The starting design is a nanobody (VHH) modelled against an S1 motif domain-containing protein from Actinomycetes, with its CDR3 lying across the target's strands. Every structure and binding outcome here comes from computational prediction, and none has been measured.

Target sequence: MSENSSWPQFVAAHAEGGVLDGVVARVLPFGAFVEVAPGIHGLLVTGAAEVPEAGTRLPVRIERIDVERRRFSLVKA

Starting nanobody: QWQLVESGGGLVQAGGSLRLSCTASGFTLSYRDVAWYRQTAGNEREWVAFITDDGNPAYAKSVKGRFTISRDNAKNTVYLQMNSLKPEDTAVYYCATFRWSGYEYGGMHWGQGTPVTVSS

Predicted structure:
Amino acid sequence: MSENSSWPQFVAAHAEGGVLDGVVARVLPFGAFVEVAPGIHGLLVTGAAEVPEAGTRLPVRIERIDVERRRFSLVKA
Amino acid sequence: QWQLVESGGGLVQAGGSLRLSCTASGFTLSYRDVAWYRQTAGNEREWVAFITDDGNPAYAKSVKGRFTISRDNAKNTVYLQMNSLKPEDTAVYYCATFRWSGYEYGGMHWGQGTPVTVSS
Repeated sequence: MSENSSWPQFVAAHAEGGVLDGVVARVLPFGAFVEVAPGIHGLLVTGAAEVPEAGTRLPVRIERIDVERRRFSLVKA
Repeated sequence: QWQLVESGGGLVQAGGSLRLSCTASGFTLSYRDVAWYRQTAGNEREWVAFITDDGNPAYAKSVKGRFTISRDNAKNTVYLQMNSLKPEDTAVYYCATFRWSGYEYGGMHWGQGTPVTVSS
């Protein structure tokens, strides 16, 4: 489901910020990759104590967008 | 050939300090996230610290306040400053990196490790 055509639409729709409905796709000891749109993931860094389980739905906010590398950093909203 | 090489490990007394280095060769760390893990015999690797490509750190509870992760992209190196060392910090320390994007995320690329022994 990763498609280059969805990235510009995603960035344009969320350039002003706001809360996204995320789903944890992959768990890491320091956070998670969270799907925020079909095929589009961001990295949520939580530290060890608050790592959500895979499949968890949670509100997130984009902290930083790296347009050139197509990366998002996320925080819990 | 892509390599991560840890250095700076050794023997130190409790309460002491060490600075570990993780240097990449064959590729650049400047747009990669880097983590430190440690491992004792018979156990799985335990995450210690993480730093994003733009320098935002995170730490395991057991080391927060004592360890500091940092990066120097000009030297293609990530550091782990370990202060107030305890015998329970004794382990082989590994650095690891991965590259990811909003479309994909892959596995980790590991170094070979540097042993740290903290004597009481």

Numbering runs sequentially along each chain rather than by an antibody scheme, and residues belong to the binder unless marked as the target's. In CDR3, F98, W100 and Y105 cover a patch that includes target F30, F33, H41 and L43. Framework residues Y37 and W47, with F50 of CDR2, meet the loop carrying target P29 and F30. Along a charged edge, D33, D53 and D54 form salt bridges with target R64 or R71.

Problem 1. Y103 in CDR3 lies against target R70 and hydrogen-bonds to the backbone of target E3, N4 and W7. What does Y103N do?

Solution. Predicted affinity is about level, and the starting design remains the incumbent, the best so far. N103 rests against target F33 and H41 and makes a backbone hydrogen bond to target R26, while Y105 leaves target H41. The new contacts may offset the old ones.

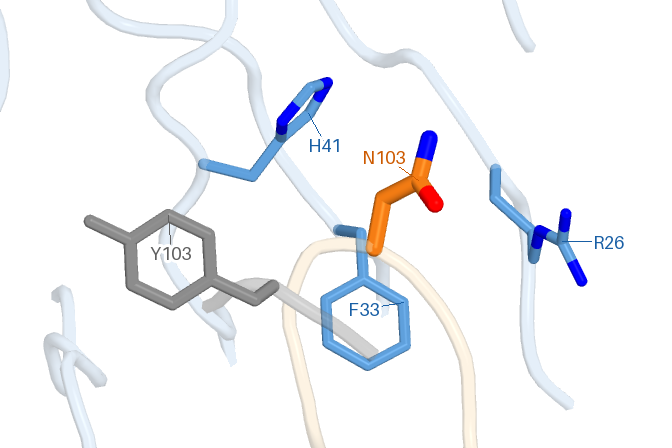
Y103N near target R26, F33 and H41, with the old binder overlaid on the new pose (old side chain gray, new one orange, target residues blue). Here and below, any dashes link polar atoms that lie close in one sampled model; the text goes by what most predictions agree on, which may be fewer bonds.

Problem 2. Y59 in CDR2 only grazes target G47 and A48. How does Y59R fare?

Solution. It ranks about even and is not kept. R59 just reaches target A48, while F98 loses contact with target F33 and Y103 with target N4. This side chain seems too peripheral to matter much.

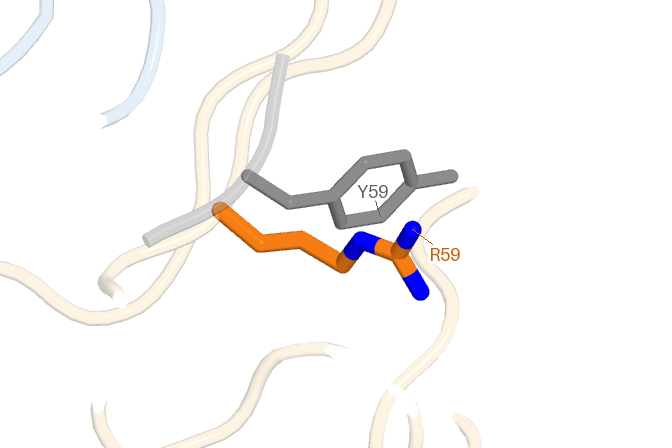
Y59R, with no target residue near enough to draw.

Problem 3. D53 in CDR2 forms salt bridges with target R64 and R71, close to the negatively charged target D66. What follows from D53E?

Solution. The variant is predicted to bind worse and is dropped. Its placement is uncertain, so new contacts cannot be read. Glutamate keeps the charge but adds length, which may fit poorly between the arginines and a neighboring acid.

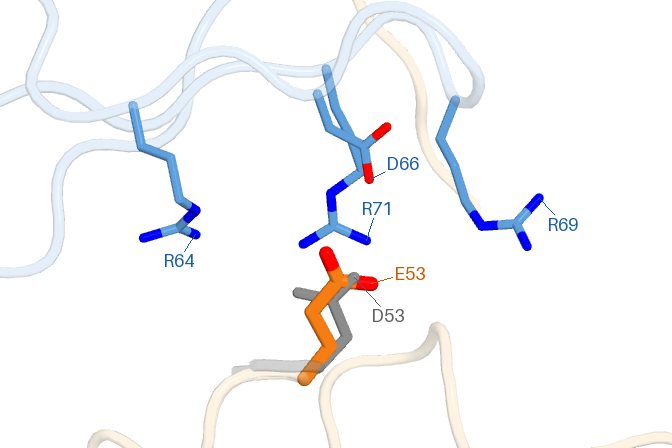
D53E among target R64, D66, R69 and R71.

Problem 4. F50 contacts target F30 and L43, and W100 lies over target F33, G42, L43 and R71. What happens with F50Y+W100Q?

Solution. Predicted affinity falls sharply, and the incumbent stands. No reliable pose emerges. Both substitutions bring polar groups to a largely hydrophobic surface, a plausible cost that cannot be assigned to either alone.

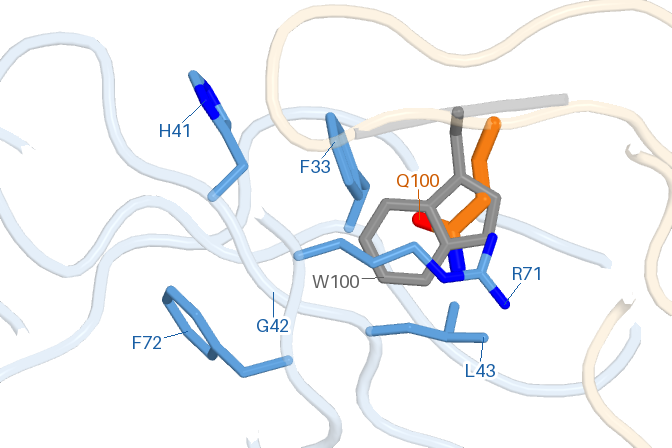
W100Q beside target F33, H41, G42, L43, R71 and F72.

Problem 5. W100 covers target F33 and L43, while Y103 reaches the target's N-terminal segment and target R70. Where does W100Y+Y103D rank?

Solution. It ranks lower and is set aside, with no dependable picture of its interface. A smaller ring at 100 and a charge replacing the ring at 103 may reduce nonpolar contact, but their effects are not separated.

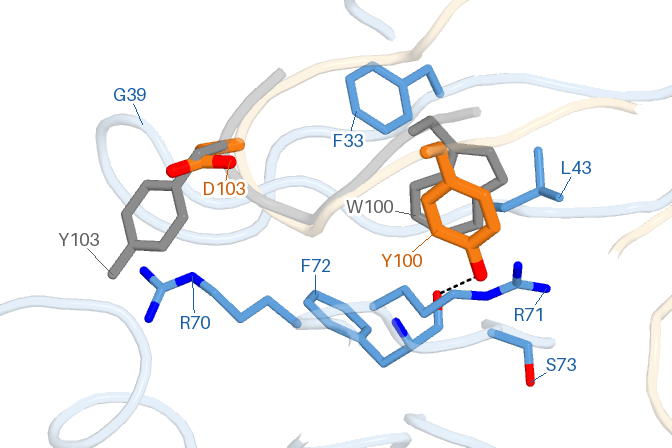
W100Y+Y103D with target residues including F33, L43, R70 and R71.

Problem 6. D33 in CDR1 pairs with target R71, and Y103 hydrogen-bonds to the target's N-terminal backbone. What is the effect of D33K+Y103I?

Solution. The pair is expected to hurt greatly and is discarded. The complex is too uncertain to inspect. Lysine would face an arginine with like charge, and isoleucine has no hydrogen-bonding side chain, so either could contribute.

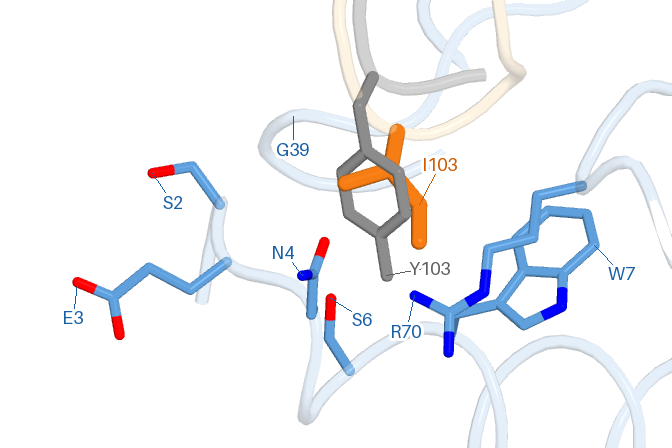
Y103I near target residues including E3, N4, W7 and R70.

Problem 7. D33 has its salt bridge to target R71, and the backbone of G102 hydrogen-bonds with that of target H41 and R70. How does D33Q+G102N compare?

Solution. Predicted affinity falls, so neither is retained. Without a trustworthy pose the reason is tentative: glutamine removes a favorable charge, and asparagine may disturb the loop's close approach.

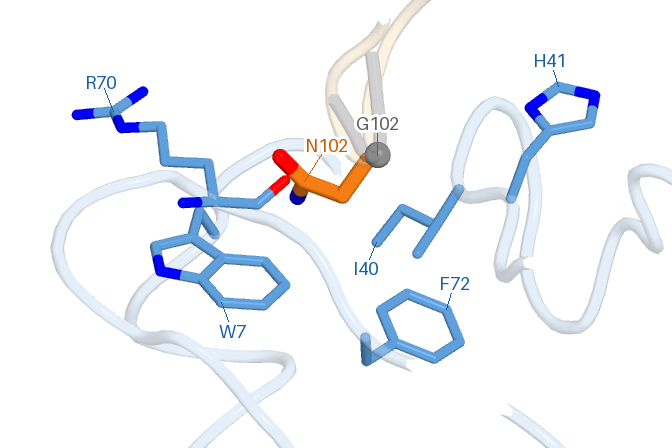
G102N amid target W7, I40, H41, R70 and F72.

Problem 8. The ring of F50 sits against target F30 and L43. What comes of F50T?

Solution. The design ranks lower, leaving the incumbent in place. Its binding position is unresolved, but threonine is probably too short and polar to replace a ring on this hydrophobic spot.

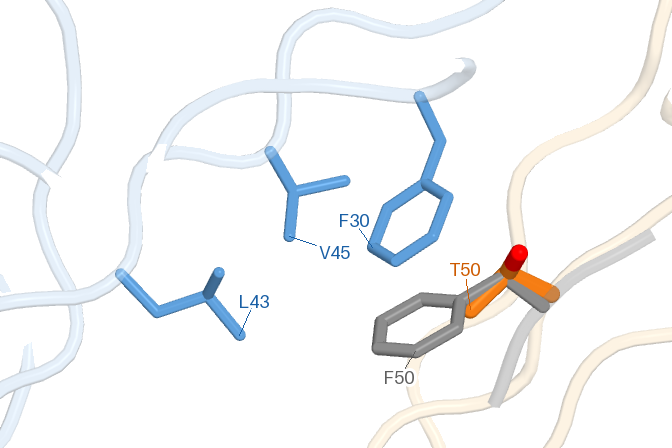
F50T facing target F30, L43 and V45.

Problem 9. D54 in CDR2 forms a salt bridge with target R64, and W100 contacts target F33, G42, L43 and R71. What does D54F+W100K do?

Solution. Predicted affinity rises sharply, and this becomes the incumbent. The binder shifts: F54 lies against target E63, R64 and S73, while K100 finds no lasting partner. Y103 now occupies much of the tryptophan's former site, touching target L28, F30, F33 and L43 and hydrogen-bonding to target R71. Y59 and K61 engage target A48, and G102 trades its backbone bond with target R70 for one with target R26.

The gain may come from the new ring at 54, the rearranged CDR3 or both, as neither substitution is tested alone.

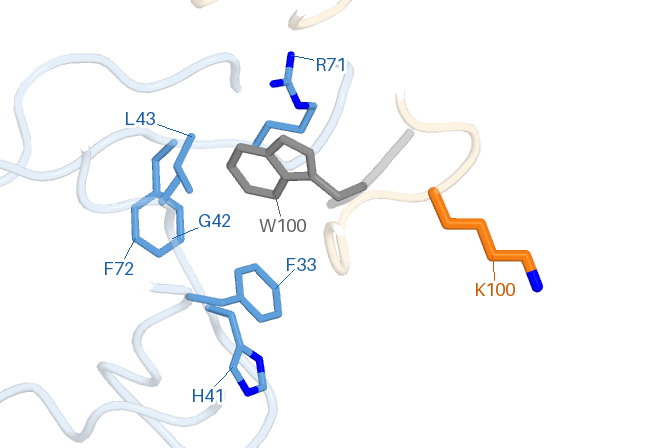
W100K with target F33, H41, G42, L43, R71 and F72.

Problem 10. In this incumbent, Y103 contacts target L28, F30, F33, L43 and R71. How does Y103N fare here?

Solution. It is predicted to bind far worse and is rejected. The pose moves again, N103 holds nothing consistently, and the contacts with target G47 and A48 made by W47, Y59 and K61 disappear. A substitution that was neutral at the start is now costly, probably because Y103 has taken over the central patch.

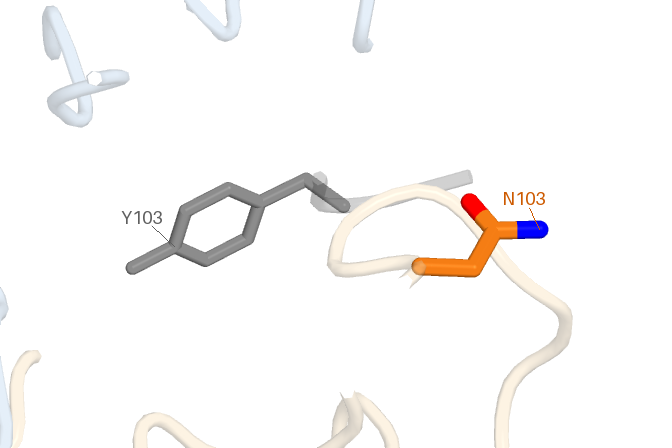
Y103N, with the old binder overlaid on the new pose and no target residue near enough to draw.

Problem 11. R99 in CDR3 has no persistent contact with the target. Does R99D make a difference?

Solution. Predicted affinity falls steeply, so R99 stays. D99 only brushes target R71, and the backbone bonds from Y59 to target A48 and from G102 to target R26 vanish. Direct contacts at 99 do not explain the loss; the charge reversal may alter the loop's shape.

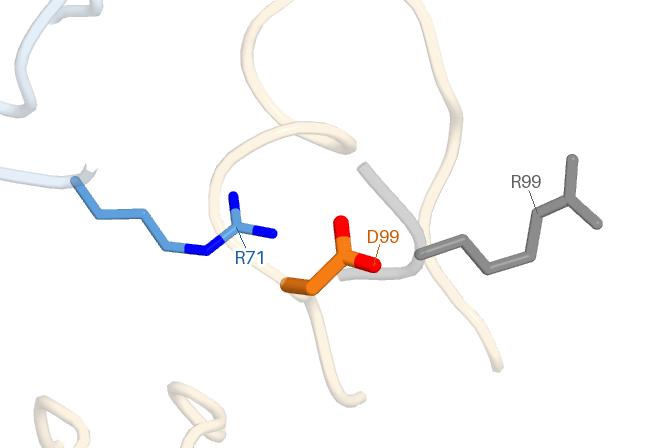
R99D near target R71, with the old binder overlaid on the new pose.

Problem 12. G102 makes a backbone hydrogen bond to target R26. What happens with G102W?

Solution. The design ranks higher and becomes the incumbent. W102 merely skims target R69, R70 and R71, but Y37 gains contact with target P29, and F98 with target L28 and F33. Y103 leaves target L28 and F30 for a site that includes target H41 and F72, and Y59 loses its bond to target A48. The benefit seems to lie in how the neighbors settle more than in burial of the tryptophan.

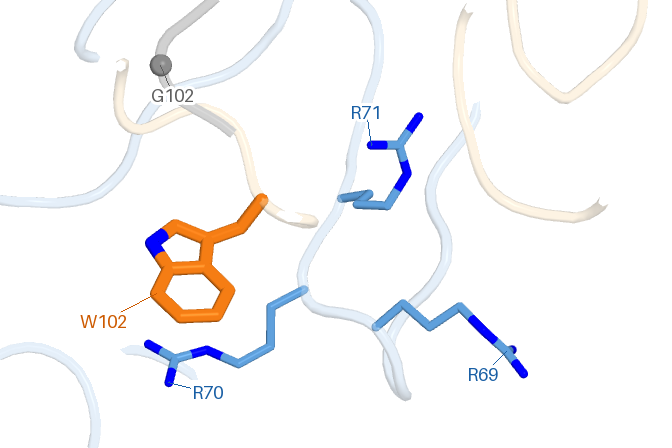
G102W beside target R69, R70 and R71, with the old binder overlaid on the new pose.

Problem 13. K100 has no stable partner, whereas Y103 touches target F33, H41, G42, L43 and F72 and hydrogen-bonds to target R71. Where does K100Y+Y103N rank?

Solution. It ranks lower and is not adopted. Y100 settles on target F33, L43, R71 and F72 and bonds to the backbone of the last, while N103 scarcely reaches target G39 and H41. Y37 loses target P29, and S101 loses its backbone bond to target R71. A tyrosine supplied from 100 appears to be an incomplete substitute for one at 103.

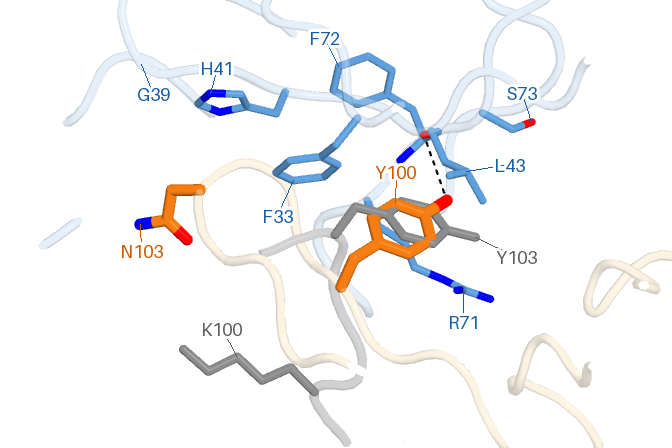
K100Y+Y103N near target F33, H41, L43, R71 and F72, with the old binder overlaid on the new pose.

Problem 14. Y103 spans the patch from target F33 and L43 to target R71 and F72. What does Y103N do alone, with W102 present?

Solution. It is expected to hurt badly, and the tyrosine stays. N103 retains only target H41, and the S101 bond to target R71 goes again. The small amide probably leaves the patch uncovered, which would explain why the loss is milder when Y100 fills in.

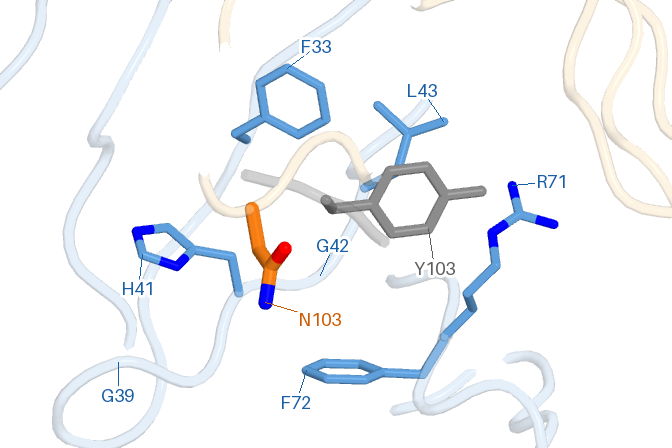
Y103N with target residues including F33, H41, L43, R71 and F72.

Problem 15. K100 makes no sustained contact with the target. What is the effect of K100Y with Y103 left in place?

Solution. The variant is predicted to bind far worse, so K100 remains. Y100 again contacts target F33, L43, R71 and F72, and D53 gains a salt bridge with target R64. However, Y37 loses target P29, F98 loses target F33, and S101 loses target R71. The tyrosines at 100 and 103 may compete for one site, so that added contacts disrupt a better arrangement.

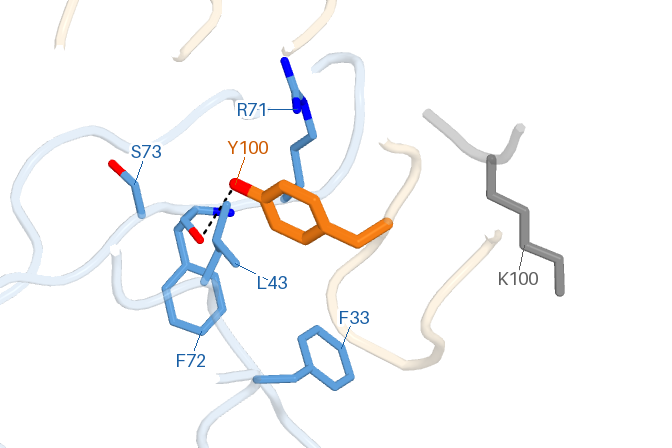
K100Y against target F33, L43, R71, F72 and S73, with the old binder overlaid on the new pose.

Problem 16. Y105 rests on target R26 and F33, while K100 lacks a regular partner. How does K100Y+Y105M compare?

Solution. It ranks far lower, and the incumbent holds. Y100 takes the same site as before, and M105 touches target R26, L28 and F33. F98 loses target L28 and F33, and S101 its bond to target R71. Since K100Y alone is already very costly, this says little about methionine.

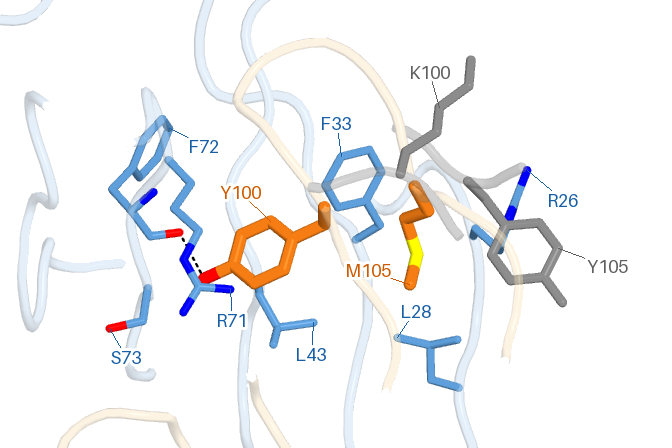
K100Y+Y105M with target residues including R26, L28, F33, L43 and R71.

Problem 17. Y31 in CDR1 leans on target R69 and makes a backbone hydrogen bond to target R71, and F54 contacts target E63, R64 and S73. What follows from Y31Q+F54W?

Solution. Predicted affinity falls a long way, and both are dropped. Q31 touches target R69 and makes its backbone bond there instead, while W54 keeps target R64 and S73 but not E63. Farther off, Y37 loses target P29 and F98 loses target L28 and F33. Changes on the charged edge may unsettle the hydrophobic center, though neither substitution can be singled out.

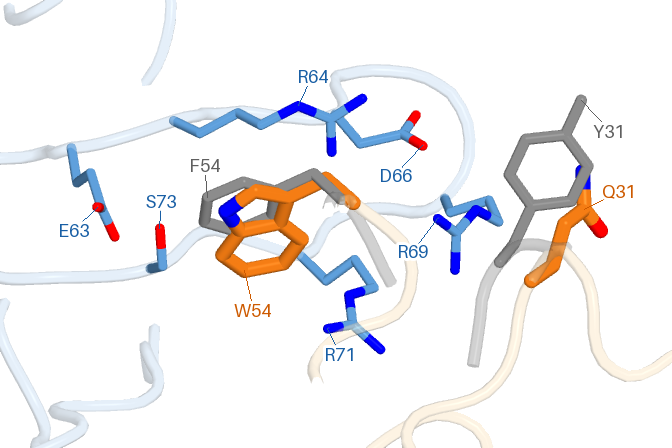
Y31Q+F54W among target E63, R64, D66, R69, R71 and S73.

The best design overall is D54F+W100K+G102W, from trial 12. It is predicted to bind far better than the start, with a confidently modelled interface.

Final nanobody: QWQLVESGGGLVQAGGSLRLSCTASGFTLSYRDVAWYRQTAGNEREWVAFITDFGNPAYAKSVKGRFTISRDNAKNTVYLQMNSLKPEDTAVYYCATFRKSWYEYGGMHWGQGTPVTVSS

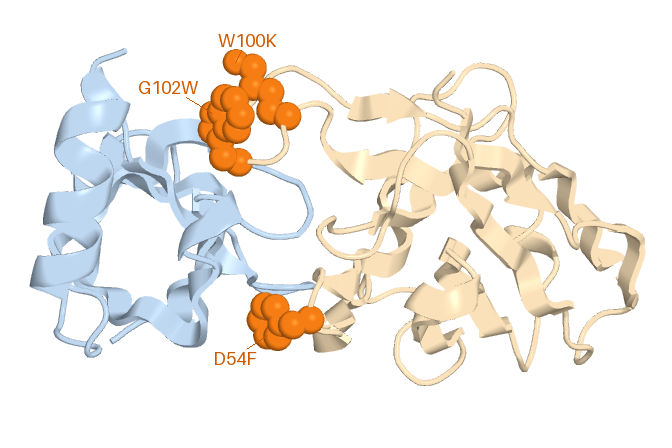
The whole final complex, with the target pale blue, the binder pale orange and side chains that differ from the start as orange spheres.

Against this target, the predictions favor a single aromatic side chain in the site formed by target F33, L43, R71 and F72. It is best supplied by Y103, whose hydrogen bond to target R71 complements its ring contacts. Around it, Y37, W47, F50, F98 and Y105 cover the surface near target P29, F30 and F33. On the charged edge, the favored design keeps the short acids D33 and D53 paired with target R71, backbone bonds from Y31 and S101 to the same arginine, and F54 against target R64. Within CDR3, R99, K100 and W102 are preferred despite little direct contact.

The predictions argue against asparagine at 103 once that position fills the central site, a competing tyrosine at 100, aspartate at 99, threonine at 50 and a longer acid at 53. Removing the charge at 33, or changing 31 and 54 together, also looks unfavorable, though that evidence comes only from paired substitutions.